Side-chain replacements in a nanobody against a Bradyrhizobium esterase domain protein

The target is an SGNH hydrolase-type esterase domain-containing protein from Bradyrhizobium.

Target sequence: MIRKLVRKLTSIGWRGHLHLDIRRQMIGFHLDQAGDQSILLCGDSRVEAAFLPSSIAGLPVVNAGIGGATISLVGDELAGIIGARRVRLLVVSAGVNDAKMKNRATSSASDFRTNLQATVEKLARSAERILLTTIPPVENGKPLGPRFYDGALICEFNGEIASCAEESGVDFLDLAAPMSNENRELIAGMSTDGVHLSRIGYETWRPVLVAAIERLLDK

Starting nanobody sequence: QVQLVESGGGSVQAGGSLRLSCAASGVTVDLAYMGWFRQAPGKQREFVAAIVWGTGKQYYADSVKGRFTITRDNAKNTMYLQMDSLKPEDTAVYYCNALAMDSPAIMRVYWGQGTQVTVSS

Modelled complex:
Amino acid sequence: MIRKLVRKLTSIGWRGHLHLDIRRQMIGFHLDQAGDQSILLCGDSRVEAAFLPSSIAGLPVVNAGIGGATISLVGDELAGIIGARRVRLLVVSAGVNDAKMKNRATSSASDFRTNLQATVEKLARSAERILLTTIPPVENGKPLGPRFYDGALICEFNGEIASCAEESGVDFLDLAAPMSNENRELIAGMSTDGVHLSRIGYETWRPVLVAAIERLLDK
Amino acid sequence: QVQLVESGGGSVQAGGSLRLSCAASGVTVDLAYMGWFRQAPGKQREFVAAIVWGTGKQYYADSVKGRFTITRDNAKNTMYLQMDSLKPEDTAVYYCNALAMDSPAIMRVYWGQGTQVTVSS
């Protein structure tokens, strides 16, 4: 119905709509090539932009990051993209976009928790196991840092992720911890612009994520 | 819960070597990863090296590649960092960290107390 299309165009800009269509197709193609026992990493631009190993624990890895995605968009899109398949492990690493300052008046930790829980429920049949990660914070003193993303809210969201994983019986990884300084900000140099990870940021991000996945999939 | 104890820090002249150790202990120790971070005075903490516990796969920051070697002894739940060709800019407090299973579903990060490494010119 035209109503669904208009809603998509007004909530996601024209370029965002095209990007999403391309990502849907590419993730689908990669899932077909990976087969029944794949590892799917989903989330936002931090996932989409990452170099990932082609396999972890002997299973193929599919990058299902979607730049700009909120936690709700991950749930809304990935359930459909995965379709009737059931992946071995689904890693959900998202939430920084839920903390954008321009939406501060309509965002809260309880809204994020509701959306996160709905996303976990939507994806429950899509994977044998789900791993939720905490959200690496933004870097102070950068253009897309605390002026654009609410750091205190990100910390609250990370509490909600931990609680949601426990209540839902899914796995949990504190990915933000090794990437955060004493002020709960991204360690200096770990981003290019405040939100997108630099080479140094991925040097910390990648080993932690790979190790967690290997431990969960090993005997 | 997991406790991490670093040792092997000290003072050395530029070009010298040191070997750091970090032992993990606790009621039940189930490691996924161990790693090293460092923090120089007035600077932010930075990643140095990590080892995936199950496979032994190693990761290094670009600043230490070729000079530092991370290894593990699974039986002792102990990680080592061999630091060769040390430079004054390697001067820092070195922190061990670990990713360990707290319960069947929860992986959390633990930190050691830190050990001082001082490299004089």

All structures and binding outcomes are predictions drawn from modelled interfaces, not measurements.

Round 1. If the binder takes leucine in place of Met107, in CDR3, its complex is predicted to form more readily than that of the starting design. Both residues pair their backbone with target Phe172 and Asp174 and rest against Leu173, Ala212 and Leu216. Binder Ala105 also gains contact with target Asp171. The less flexible leucine may fit this hydrophobic patch better, and the variant becomes the reference.

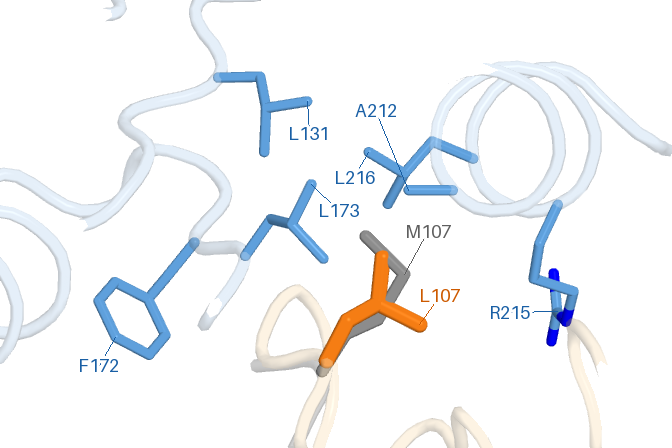
Leucine (orange) in place of Met107 (gray), with target residues including Phe172, Leu173, Ala212 and Leu216 (blue). Dashes in these pictures mark polar contacts in a single prediction; only those that persist from model to model count as bonds in the text.

Round 2. Introducing phenylalanine in place of Leu31, in CDR1, is predicted to lower binding sharply relative to the reference. Either side chain only grazes target Arg215, so the contacts do not explain the loss. Leu31 stays.

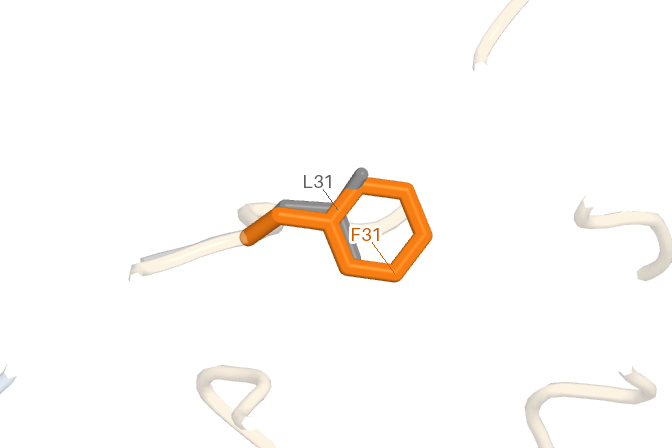
Phenylalanine in place of Leu31, with no target residue near enough to be drawn.

Round 3. When tryptophan is introduced in place of Tyr33, in CDR1, the modelled complex is much weaker. Tyrosine lies against target Pro207, Val208 and Ala211, whereas tryptophan loses Pro207. Framework contacts also rearrange: binder Phe37 moves from target Thr204 to Pro178 and Ile187, and binder Phe47 leaves target Glu203. The larger ring may shift how the nanobody sits, and Tyr33 is kept.

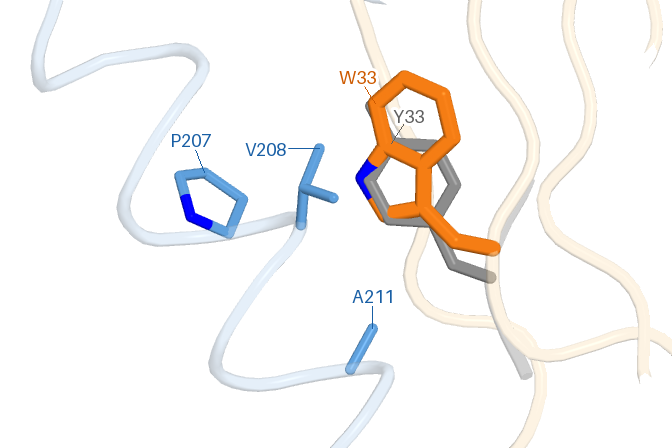
Tryptophan in place of Tyr33, beside target Pro207, Val208 and Ala211.

Round 4. The variant with tyrosine in place of Leu107 is expected to bind far less tightly than the reference. It yields no reliable bound arrangement from which to read contacts. A bulky ring with a polar tip plausibly fits poorly where leucine meets target Leu173, Ala212 and Leu216. Leu107 remains.

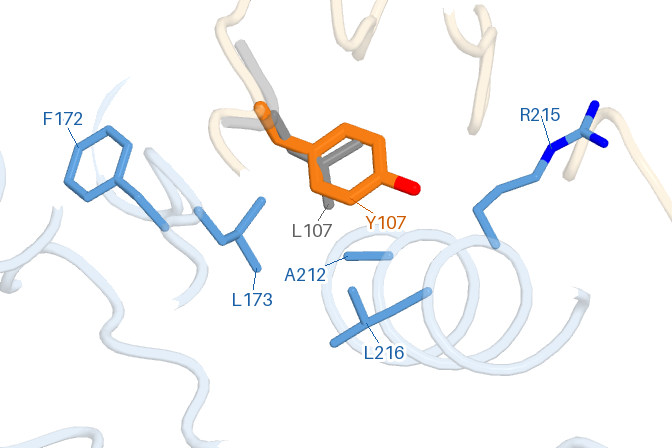
Tyrosine in place of Leu107, with target Phe172, Leu173, Ala212, Arg215 and Leu216.

Round 5. If the binder takes tyrosine in place of Ala32, in CDR1, the complex is predicted to form much less readily. Both residues touch target Arg215, but with tyrosine present, binder Met101 loses that arginine and binder Asp62 loses its backbone hydrogen bond to target Glu203. This suggests too little room for a ring, and Ala32 is retained.

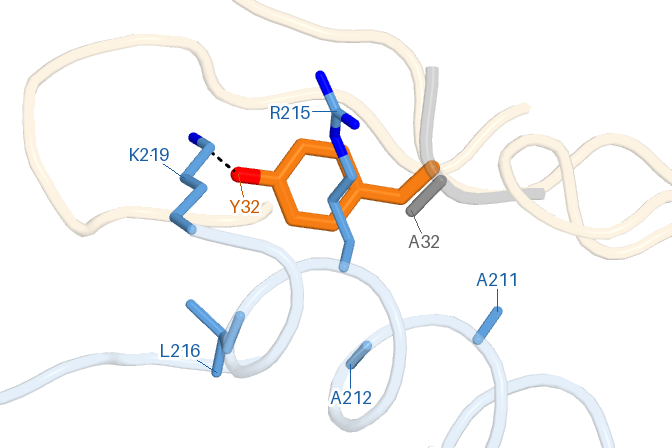
Tyrosine in place of Ala32, near target Ala211, Ala212, Arg215, Leu216 and Lys219.

Round 6. Introducing isoleucine in place of Tyr33 greatly lowers predicted binding. The variant cannot be placed on the target with confidence. A shorter, branched side chain may fail to cover target Pro207, Val208 and Ala211 as the flat ring does. The reference is unchanged.

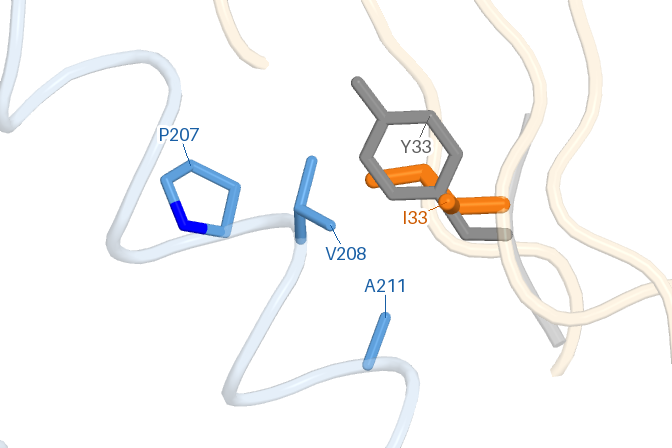
Isoleucine in place of Tyr33, with target Pro207, Val208 and Ala211.

Round 7. When valine is introduced in place of Ala105, in CDR3, the modelled complex is about as tight as the reference. Valine keeps alanine's contact with target Asp171 and its backbone hydrogen bond to Phe172. New contacts elsewhere, including a hydrogen bond from binder Gln44 to target Asn181, bring no clear benefit. Valine is not carried forward.

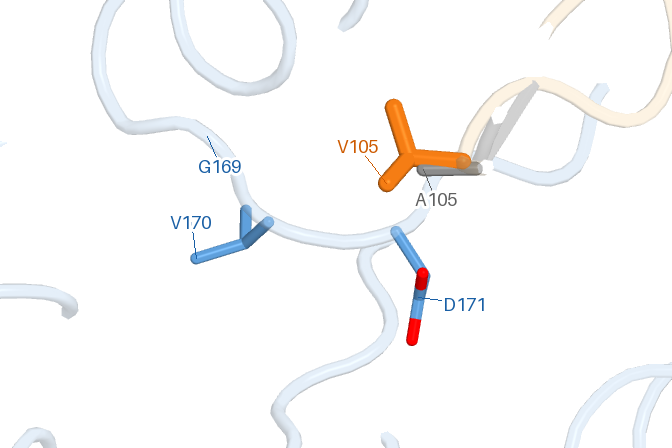
Valine in place of Ala105, beside target Gly169, Val170 and Asp171.

Round 8. Taken alone, glutamine in place of Ala32 is expected to make the nanobody bind far less tightly. No dependable structure of the complex emerges. As with tyrosine, the added bulk may crowd the spot where alanine meets target Arg215, and Ala32 stays.

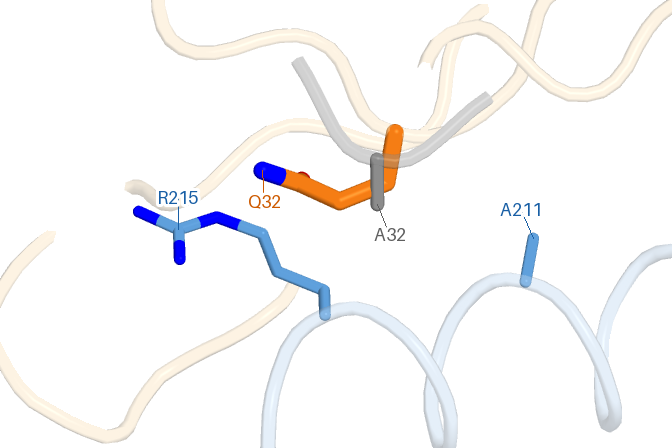
Glutamine in place of Ala32, with target Ala211 and Arg215.

Round 9. If the binder takes arginine in place of Thr55, in CDR2, the complex is predicted to form about as readily. Threonine's hydrogen bond to target Glu214 becomes a salt bridge, and arginine also reaches target Ala57. The cost of ordering and desolvating a long charged side chain may cancel the gain. The reference keeps Thr55.

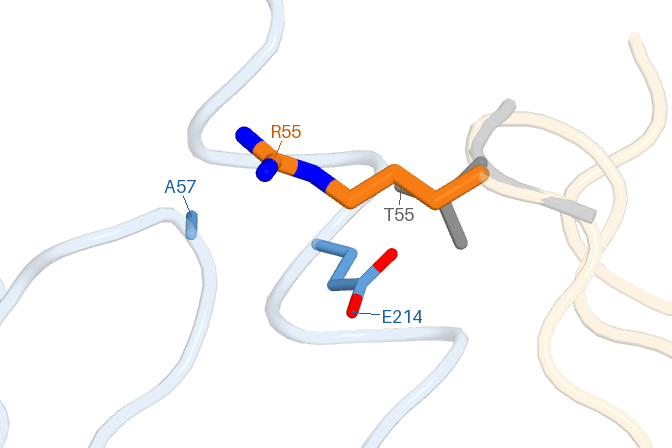
Arginine in place of Thr55, beside target Ala57 and Glu214.

Round 10. Introducing methionine in place of Ile106, in CDR3, raises predicted binding. Isoleucine touches only target Phe172, while methionine also extends to Ala162 on a nearby helix. Binder Arg108 gains contact with target Phe172 as well. The longer, unbranched chain probably improves packing around this aromatic ring, and the variant becomes the reference.

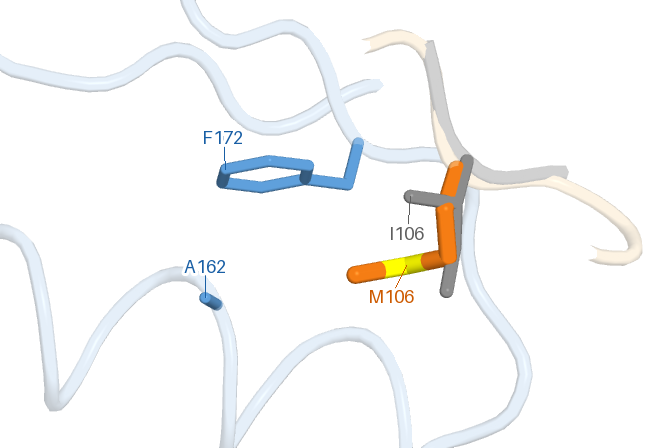
Methionine in place of Ile106, beside target Ala162 and Phe172.

Round 11. When arginine is introduced in place of Ala105, the modelled complex is tighter. Arginine preserves the contacts with target Asp171 and Phe172, lies along Gly169 and Val170, and hydrogen-bonds to the Gly169 backbone. These additions appear to outweigh the lost contact between binder Met106 and target Ala162. Arg105 joins Met106 and Leu107 in the reference.

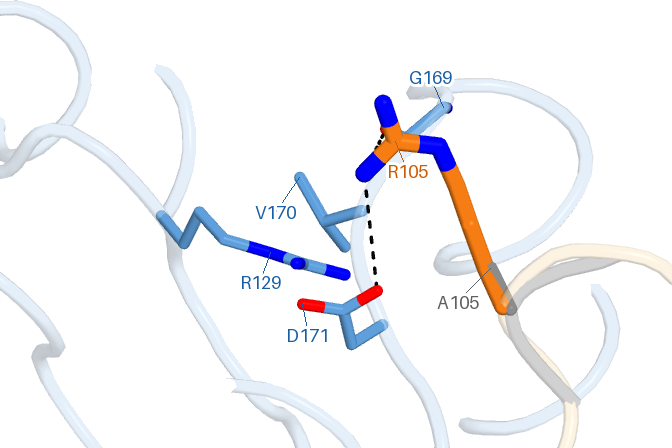
Arginine in place of Ala105, with target Arg129, Gly169, Val170 and Asp171.

Round 12. Made on the updated reference, the variant with tryptophan in place of Tyr33 is again expected to bind far less tightly. This time the ring keeps target Pro207, Val208 and Ala211. As in round 3, however, binder Asp62 loses its backbone hydrogen bond to target Glu203 and binder Phe37 meets target Pro178, suggesting a displaced framework. Tyr33 remains.

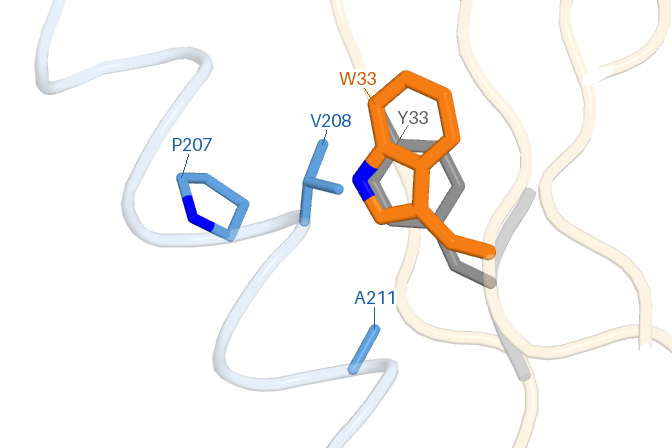
Tryptophan in place of Tyr33, with target Pro207, Val208 and Ala211.

Round 13. If the binder takes tryptophan in place of Asp30, in CDR1, the complex is predicted to form much less readily. The salt bridge to target Arg215 gives way to simple packing, and binder Met101 loses touch with the same arginine. An aromatic surface seems a poor substitute for the negative charge, and Asp30 is kept.

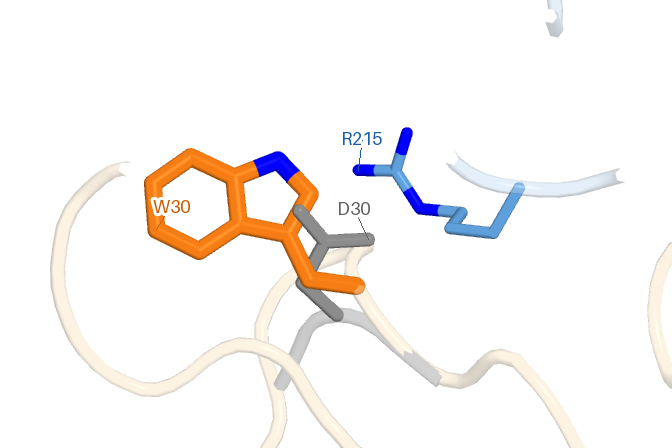
Tryptophan in place of Asp30, beside target Arg215.

Round 14. Introducing arginine in place of Ala32 is predicted to lower binding steeply. It touches target Arg215 as alanine does, but brings like charges together. Binder Tyr33 loses target Ala211, and the framework contacts rearrange. Repulsion may contribute, although size is the likelier common cause, since neutral tyrosine and glutamine also fare badly here. Ala32 is retained.

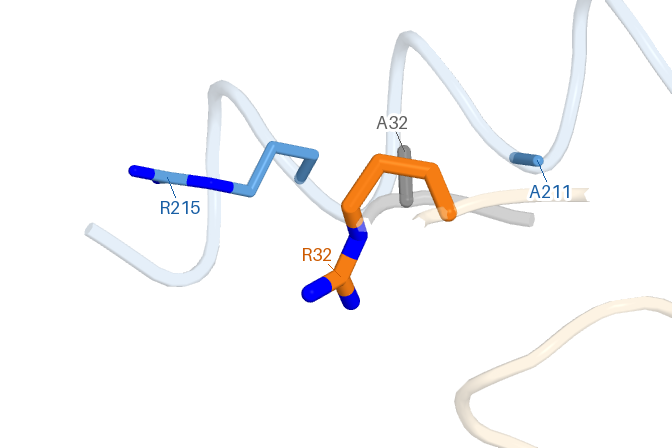
Arginine in place of Ala32, beside target Ala211 and Arg215.

Round 15. When histidine is introduced in place of Leu107, the modelled complex is much weaker. Histidine keeps the backbone pairing and adds a hydrogen bond to the backbone of target Phe172, but it loses Ala212, and binder Met101 leaves target Arg215. The extra bond apparently cannot pay for a polar ring in a hydrophobic site. Leu107 stays.

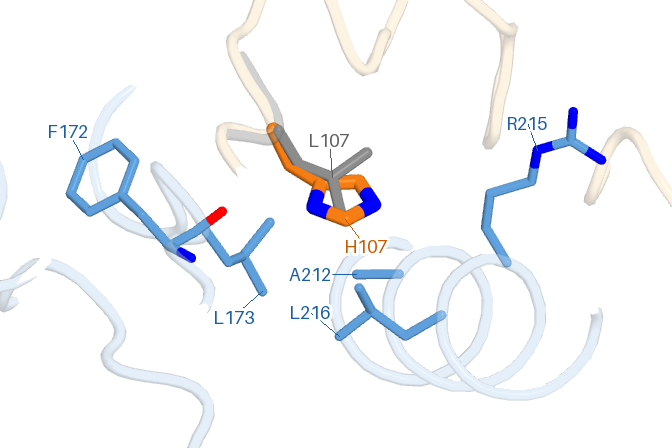
Histidine in place of Leu107, with target Phe172, Leu173, Ala212, Arg215 and Leu216.

Round 16. The variant with histidine in place of Arg105 is expected to bind about as tightly as the reference. Histidine gives up target Gly169 but hydrogen-bonds to Asp171, while keeping Val170 and the backbone bond to Phe172. One polar contact seems to stand in for another, and the reference keeps Arg105.

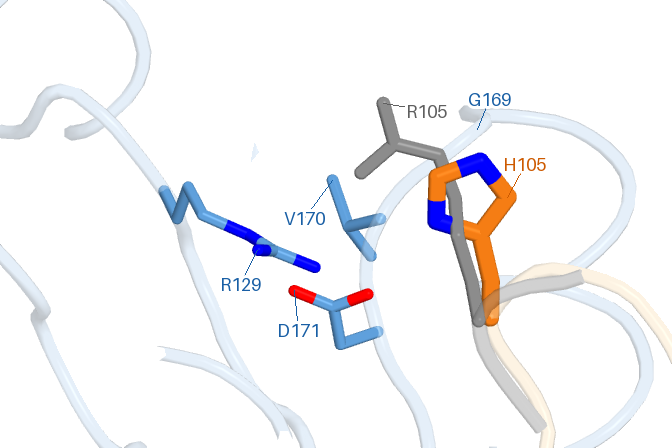
Histidine in place of Arg105, with target Arg129, Gly169, Val170 and Asp171.

Round 17. If the binder takes arginine in place of Asp30, the complex is predicted to form less readily. A positive charge now sits by target Arg215 instead of a salt-bridge partner, and a new contact between binder Ala32 and target Ala211 does not compensate. Together with round 13, this points to the value of the acidic side chain, which is kept.

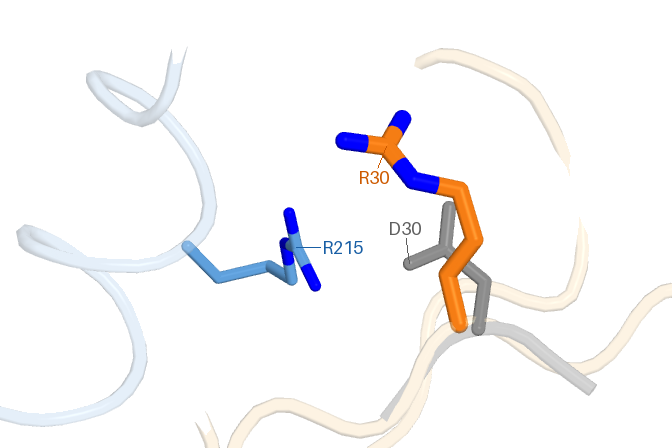
Arginine in place of Asp30, beside target Arg215.

The best design is the reference from round 11, with arginine in place of Ala105, methionine in place of Ile106 and leucine in place of Met107. It is predicted to bind far better than the starting nanobody, and its interface is modelled with confidence.

Final nanobody sequence: QVQLVESGGGSVQAGGSLRLSCAASGVTVDLAYMGWFRQAPGKQREFVAAIVWGTGKQYYADSVKGRFTITRDNAKNTMYLQMDSLKPEDTAVYYCNALAMDSPRMLRVYWGQGTQVTVSS

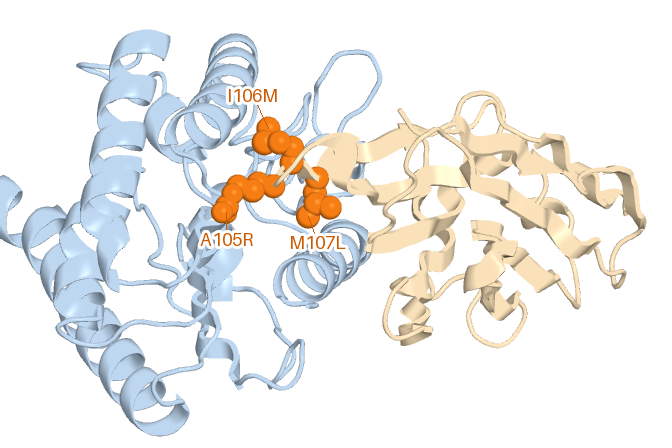
The final complex, with the target pale blue, the binder pale orange and the side chains that differ from the start as orange spheres.

The predictions favor a binder whose CDR3 pairs its backbone with target Phe172 and Asp174. Along that stretch, position 107 is best served by leucine against target Leu173, Ala212 and Leu216, and position 106 by methionine against target Phe172. Position 105 prefers arginine or histidine, which can hydrogen-bond to the target between Gly169 and Asp171.

In CDR1, they favor aspartate at 30 and a small alanine at 32, both facing target Arg215, with leucine at 31 and tyrosine at 33, the latter over target Pro207, Val208 and Ala211. Binder framework residues Phe37, Phe47 and Asp62 add contacts between target Arg199 and Thr204, though they are not themselves varied. The predictions argue against polar rings at 107, loss of the negative charge at 30, phenylalanine at 31, bulk at 32, and tryptophan or isoleucine at 33.